Mutational analysis of a nanobody against 6-carboxy-5,6,7,8-tetrahydropterin synthase

The target was 6-carboxy-5,6,7,8-tetrahydropterin synthase from Syntrophomonadaceae.

Target sequence: MPYYLTVSQNFEAAHYLSGYSGNCANIHGHTWKVEVTIVGSQLDSIGMLVDFRDIRRELAAVLVQFDHALINEIAPFDKINPTSENLAFFIYQHMKGQFAGYRLESVKVWESEHAWAVYKEEE

Starting nanobody, numbered sequentially along the chain: QLQLVESGGGLVQAGGSMRLSCAASGFTDDYKMGWHRQAPGKQRELVAKIYNGRIFYDDSVKGRFTISRDNTKNTVYLQMNSLKVEDTAVYYCAAIVVIPEDPNDYWGQGTQVTVSS

Structure prediction before any mutation:
């Protein structure tokens, strides 16, 4: 019987998309929201799958490099576009395998209140 | 052809030091490199990771262990100081790509570290 736990964190960053024909080709900043979902079945003696603070700490460690920065200047986004899709993949790959007892289910990156990308591995 | 090969494990007394090496030829700077460990009866856990000069340590080893990466030798190191009995585990080197170009995660065969009291 699986439990799904989600934490979120925002950061402020600028980016641009090389080769795009619209306004996103120009440097622009916005608030990024990232949601990390983990899944597991084994609760501890007090009924917790994992401490949310541990998930938040790991997510913050990945995101700190981007906060108040131009993402295009930070590897690997100096060679691939910092799209929501590529950010979701990057964050997923940095966080997977970090905690015993549960599996990283997905990473969601919100580009706006109305649009997001999700990366998850196939089974 | 990409492979990770660990070395440097063995027996050491508590309070001692040991350095693990991971031969990582062929792994570019697009790979996050890390050390994980698995103690008897426990799940594999992250010990340390390094990507693009950014380093992260598990709280249990912070201040005692140092990860480093030498790209001229294509080798990742884990220097372990002030070893405790609870550090006893099989230690695994890992490589995980951070851009969408390689679907595989890479793991070494593991090296046993035994800390005696």
């Amino acid at each position: 019987m699986p439990y799904y736990l989600t934490v979120s964190q925002n950061f402020e960053a600028a980016h641009y998309l090389s080769g795009y024909s619209g306004n996103c080709a120009n440097i622009h900043g916005h608030t990024w929201k990232v949601e990390v979902t983990i899944v597991g079945s084994q609760l501890d003696s007090i009924g917790m799958l994992v401490d949310f603070r541990d998930i938040r700490r790991e997510l913050a460690a990945v995101l700190v490099q981007f906060d108040h920065a131009l993402i295009n200047e930070i590897a690997p986004f100096d060679k691939i576009n910092p799209t929501s899709e590529n950010l979701a993949f990057f964050i997923y790959q940095h966080m997977k395998g970090q905690f015993a007892g549960y599996r990283l289910e997905s990473v969601k990156v919100w580009e706006s209140e109305h649009a997001w990308a999700v990366y998850k591995e196939e089974e | 052809q990409l492979q990770l090969v660990e070395s440097g494990g063995g027996l050491v007394q508590a309070g001692g030091s040991m350095r693990l090496s991971c031969a990582a030829s062929g792994f570019t700077d697009d790979y996050k490199m890390g050390w994980h460990r698995q103690a008897p009866g426990k799940q594999r856990e992250l010990v340390a990771k390094i990507y693009n000069g950014r380093i992260f340590y598990d709280d249990s080893v912070k201040g005692r262990f140092t990860i480093s990466r030498d790209n001229t030798k294509n080798t990742v190191y884990l220097q372990m100081n002030s070893l405790k009995v609870e550090d006893t585990a099989v230690y695994y080197c890992a490589a995980i790509v951070v851009i969408p170009e390689d679907p595989n995660d890479y793991w070494g065969q593991g090296t046993q570290v035994t800390v005696s009291s």

All structures and changes in affinity were computed, and none was measured in the laboratory.

1. The mutation p.Tyr51His, in CDR2, lowered predicted affinity sharply. In the parent, the best design so far, Tyr51 hydrogen-bonded to the backbone of target Ala75 and lay against Ala75, Pro76, Phe90 and His94. The variant could not be placed reliably on the target. The shorter histidine probably could not both reach that backbone and cover the neighboring rings.

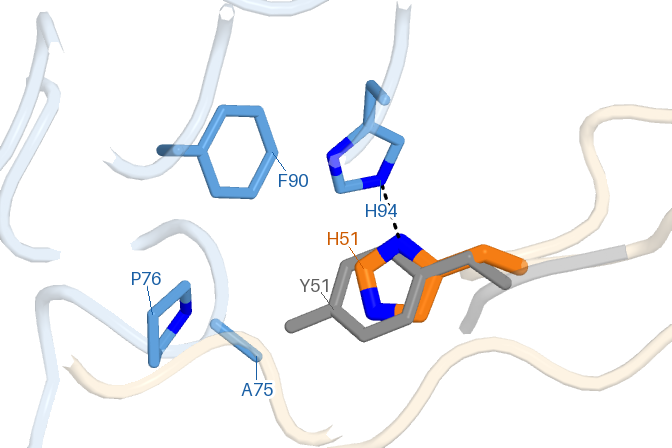
Close-up of p.Tyr51His, with the old side chain in gray, the new one in orange and target Ala75, Pro76, Phe90 and His94 in blue. The close-ups each come from a single predicted structure, whose polar contacts are dashed; only those that persist from model to model count as bonds in the text.

2. With p.Arg54Asp, also in CDR2, predicted affinity fell steeply. Arg54 had rested against Gln65 on a target helix, and no dependable binding arrangement emerged for the variant. Aspartate shortened the side chain and reversed its charge, and either change may have been responsible.

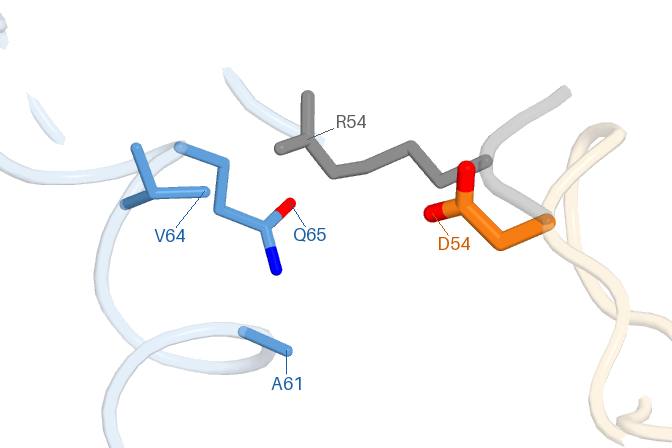
The site of p.Arg54Asp, with target Ala61, Val64 and Gln65.

3. Combining p.Tyr51Leu with the CDR3 mutation p.Val98Tyr caused a large fall in predicted affinity. Both original residues had touched target Pro76, Phe90 and His94, whereas the variant's position was uncertain. Leucine lacked the hydroxyl for bonding to target Ala75, and tyrosine may have crowded the space that valine had occupied, but the two effects were not separated.

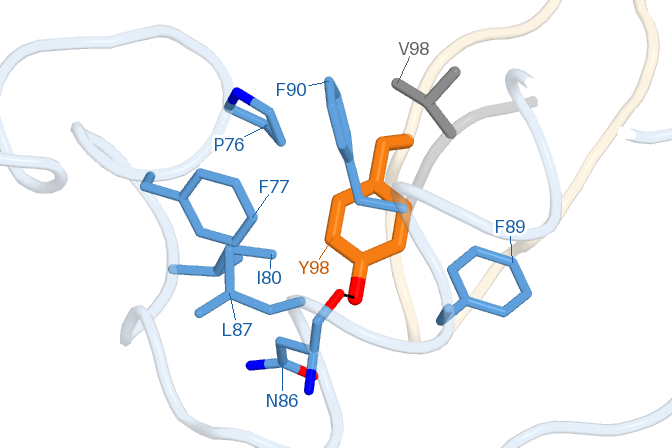
The site of p.Val98Tyr, with target residues including Pro76, Ile80, Phe89 and Phe90.

4. Predicted affinity dropped far below the parent's with p.Ile99Met in CDR3. Ile99 had sat against Pro76 and Ile80 in a target loop, and the variant yielded no trustworthy complex. Since methionine is also hydrophobic, the loss suggested that this site needed a compact, branched shape.

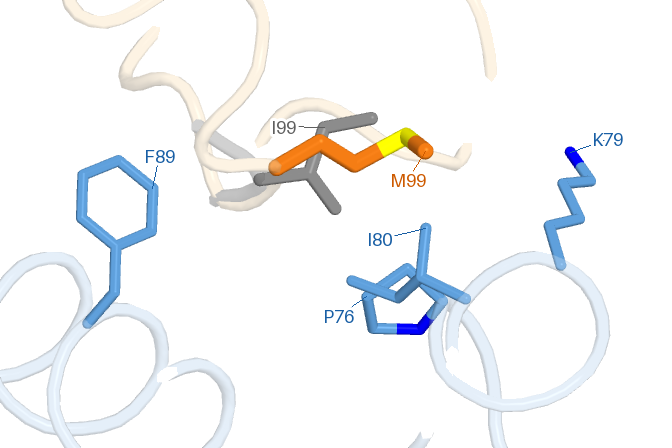
View of p.Ile99Met beside target Pro76, Lys79, Ile80 and Phe89.

5. The CDR3 mutation p.Ile96Lys greatly reduced predicted affinity. Binder Ile96 had leaned on target Gln93 and Lys96. The new contacts could not be established, but a positive charge in place of a nonpolar side chain was plausibly repelled by the target lysine.

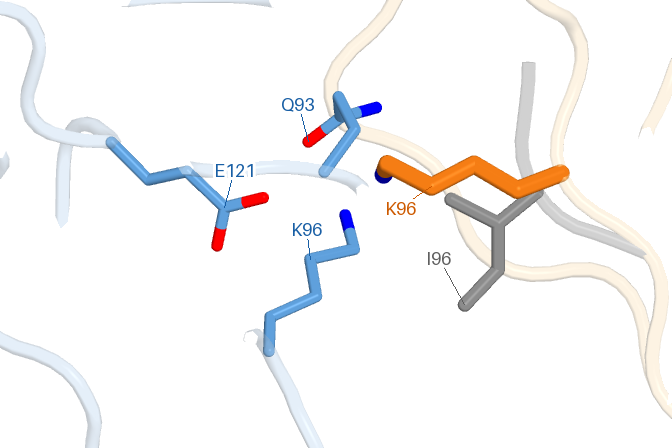
The p.Ile96Lys variant laid onto the parent's pose, with target Gln93, Lys96 and Glu121.

6. The CDR1 mutation p.Lys32Ile raised predicted affinity sharply, and this variant replaced the starting design as the parent. Lys32 had hydrogen-bonded to the backbone of target Gln93 and His94 and touched His94, while Ile32 packed against both without those bonds. Elsewhere, binder Lys49 lost its hydrogen bond to target Gln98, Tyr51 its contact with target Pro76, and Val98 its contact with target His94. The gain despite these losses suggested that burying the lysine's charge had cost more than its bonds returned.

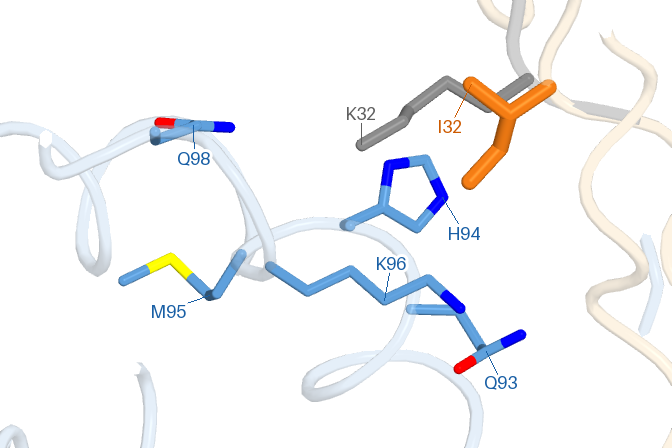
Close-up of p.Lys32Ile with target Gln93, His94, Met95, Lys96 and Gln98.

7. Together, p.Phe56Asn in CDR2 and p.Val98Ile left predicted affinity about level, and neither was kept. Phe56 had lain against target Gln98, whereas Asn56 only grazed target Glu58 and Ala61. Ile98 preserved the valine's contacts with target Pro76 and Phe90. The ring at position 56 therefore seemed dispensable, unless the two mutations offset each other.

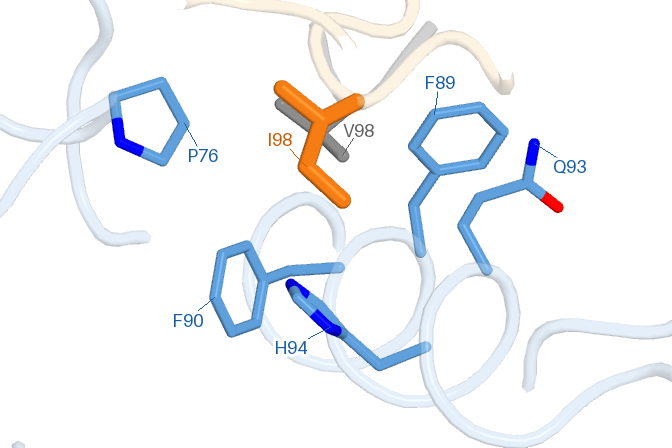
The site of p.Val98Ile, with target Pro76, Phe89, Phe90, Gln93 and His94.

8. The pair p.Phe56Asp and p.Ile99Thr made no appreciable difference to predicted affinity, so the parent stood. Asp56 gave up the contact with target Gln98 and brought a negative charge near target Glu58. Thr99 still met target Pro76 and Ile80, perhaps because it branches at the same carbon as isoleucine.

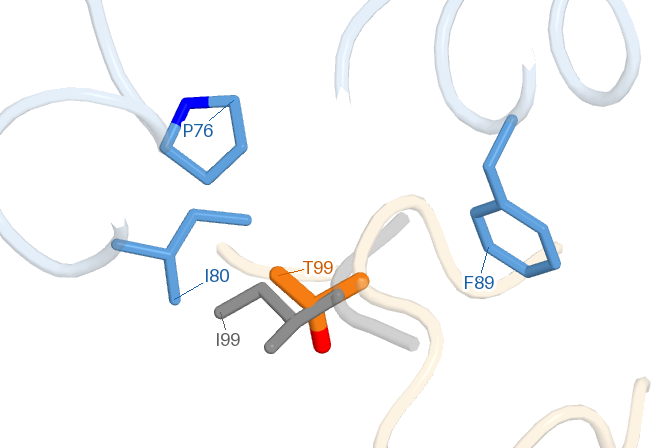
View of p.Ile99Thr beside target Pro76, Ile80 and Phe89.

9. Predicted affinity fell with p.Pro100Trp in CDR3. Pro100 had contacted target Asn86 and Phe89, and Trp100 retained only Phe89, although binder Arg54 gained a hydrogen bond to target Gln65. The small, rigid proline may have fitted the target helix better or helped to shape the binder loop.

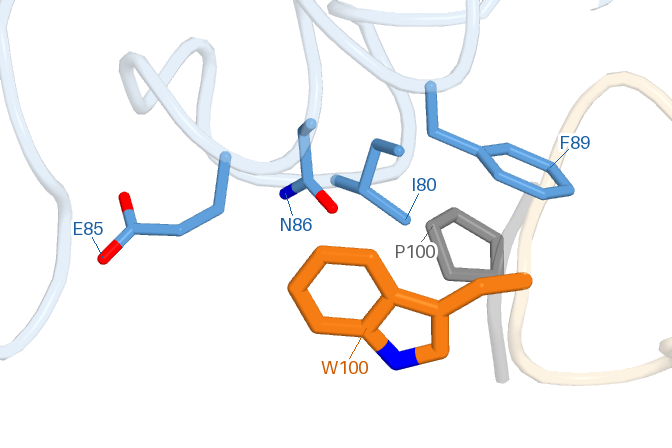
Close-up of p.Pro100Trp with target Ile80, Glu85, Asn86 and Phe89.

10. Introducing p.Tyr51Asn brought a steep fall in predicted affinity. In this parent, Tyr51 bonded to the backbone of target Ala75 and covered Phe90 and His94, and without it no reliable complex was obtained. Like histidine and leucine, asparagine presumably could not match a large ring tipped with a hydroxyl.

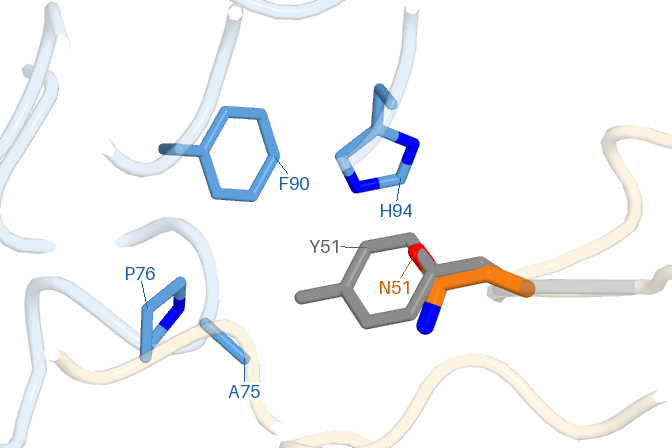
The site of p.Tyr51Asn, with target Ala75, Pro76, Phe90 and His94.

11. The variant p.Ile99Trp had much lower predicted affinity. Trp99 kept the contact with target Ile80 but lost Pro76, and a restored hydrogen bond from binder Lys49 to target Gln98 did not compensate. The indole was probably too bulky for a site that had accepted isoleucine and threonine.

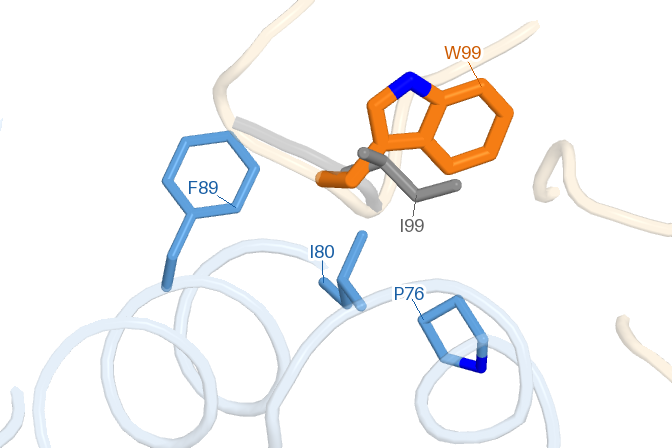
View of p.Ile99Trp beside target Pro76, Ile80 and Phe89.

12. With p.Val98Lys, predicted affinity fell heavily. Val98 had nestled against target Pro76 and Phe90, and the variant had no well-defined placement. This nonpolar patch likely offered little to a long, charged side chain.

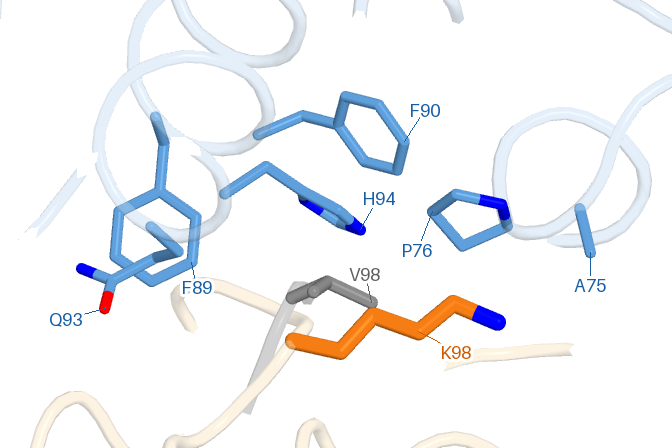
Close-up of p.Val98Lys with target residues including Pro76, Phe89, Phe90 and His94.

13. Predicted affinity rose with the CDR3 pair p.Val97Ser and p.Ile99Leu, and both were carried forward. Ser97 lost the valine's contact with target Phe89 but kept the hydrogen bond from its own backbone to target Gln93. Leu99 touched target Pro76 and Ile80, as isoleucine had. These contacts did not explain the gain, which could not be assigned to either mutation alone.

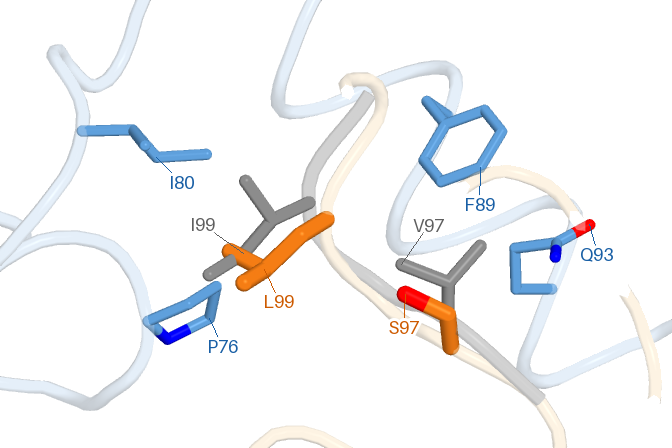
The sites of p.Ile99Leu and p.Val97Ser, with target Pro76, Ile80, Phe89 and Gln93.

14. The CDR1 mutation p.Thr28Ser left predicted affinity essentially unchanged and was not retained. Neither residue made a lasting contact with the target, consistent with a conservative exchange outside the interface.

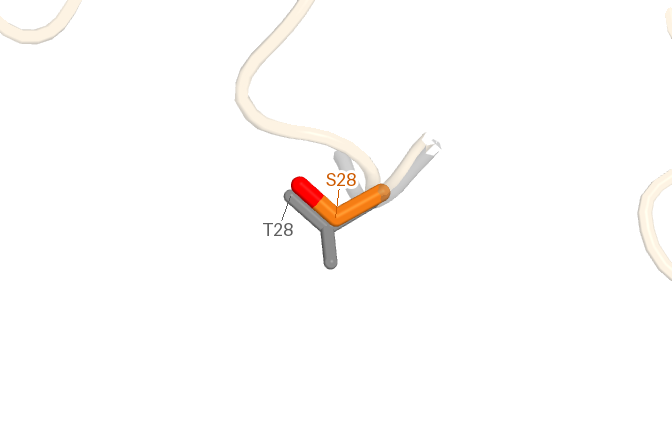
Close-up of p.Thr28Ser, with no target residue near enough to be drawn.

15. Pairing p.Asn52Trp in CDR2 with p.Val98Ile lowered predicted affinity. Trp52 packed against target Ala75, which Asn52 had only brushed, and Ile98 stayed on target Pro76 and Phe90. Binder Leu46 gained contact with target Gly97, and Lys49 touched and hydrogen-bonded to target Gln98, but Arg54 parted from target Gln65. Because Ile98 had been tolerated in variant 7, the bulky tryptophan was the likelier cause, though it was not tested alone.

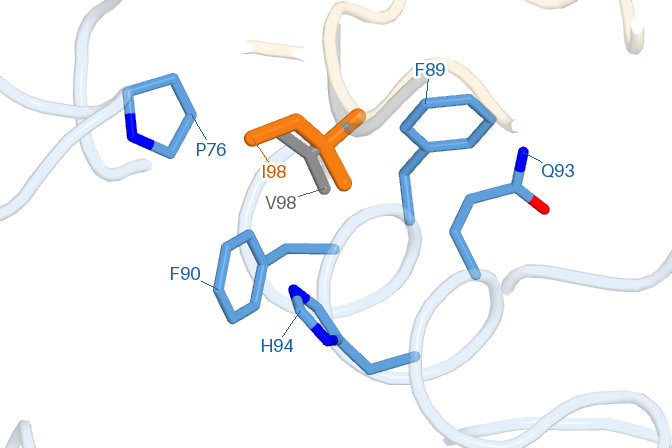
View of p.Val98Ile beside target Pro76, Phe89, Phe90, Gln93 and His94.

16. Combining p.Phe56Arg with p.Ile96Met raised predicted affinity, and both were kept. Phe56 had rested on target Glu58 in this parent, whereas Arg56 formed a salt bridge with it and touched target Ala61, despite lying near the like charge of target Arg57. Met96 remained against target Lys96 but lost Gln93. The salt bridge was a plausible source of the gain, although neither mutation was isolated and an opposite charge at position 56 had been tolerated in variant 8.

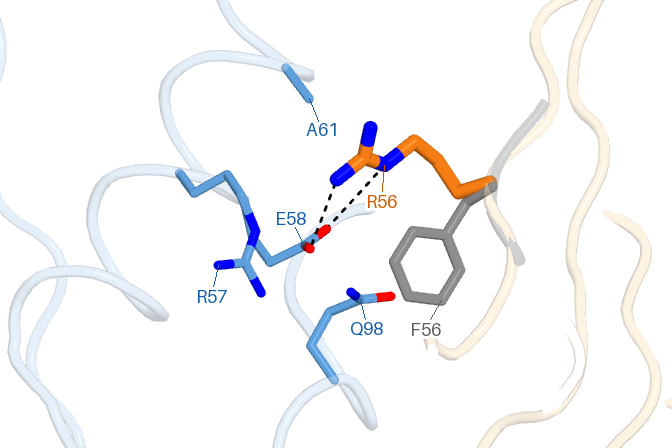
The site of p.Phe56Arg, with target Arg57, Glu58, Ala61 and Gln98.

Variant 16 was the best overall, carrying p.Lys32Ile, p.Phe56Arg, p.Ile96Met, p.Val97Ser and p.Ile99Leu. Its predicted affinity was far above that of the starting design, and its interface was modeled with confidence.

Final sequence: QLQLVESGGGLVQAGGSMRLSCAASGFTDDYIMGWHRQAPGKQRELVAKIYNGRIRYDDSVKGRFTISRDNTKNTVYLQMNSLKVEDTAVYYCAAMSVLPEDPNDYWGQGTQVTVSS

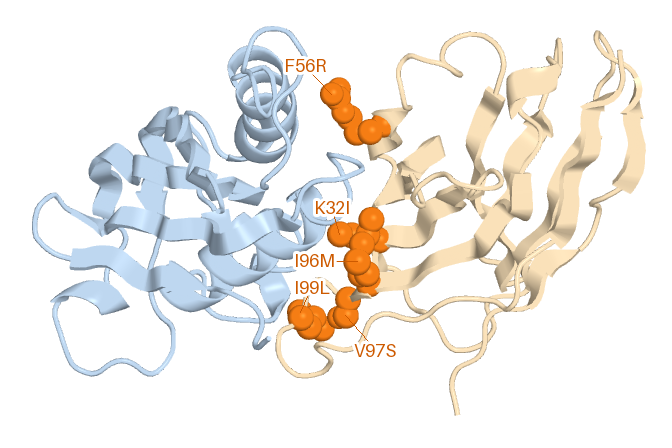
The whole final complex, with the target in pale blue, the binder in pale orange and side chains that differ from the start as orange spheres.

The predictions favored a binder that covered target Pro76, Ile80, Phe89, Phe90 and His94 with closely fitting, largely nonpolar side chains. On the binder, this meant tyrosine at 51, isoleucine at 32, valine or possibly isoleucine at 98, a compact branched residue such as leucine at 99, and proline at 100. Position 96 suited an uncharged, hydrophobic residue, and position 54 suited arginine. Around this core, binder Asp30, Arg56, Asp59 and Asp105 formed modeled salt bridges with target Lys79, Glu58, Arg57 and Lys96, respectively, though their individual contributions were untested. The predictions argued against lysine at binder positions 32, 96 or 98, aspartate at 54, smaller replacements for Tyr51, methionine at 99, and tryptophan at 99, 100 and possibly 52.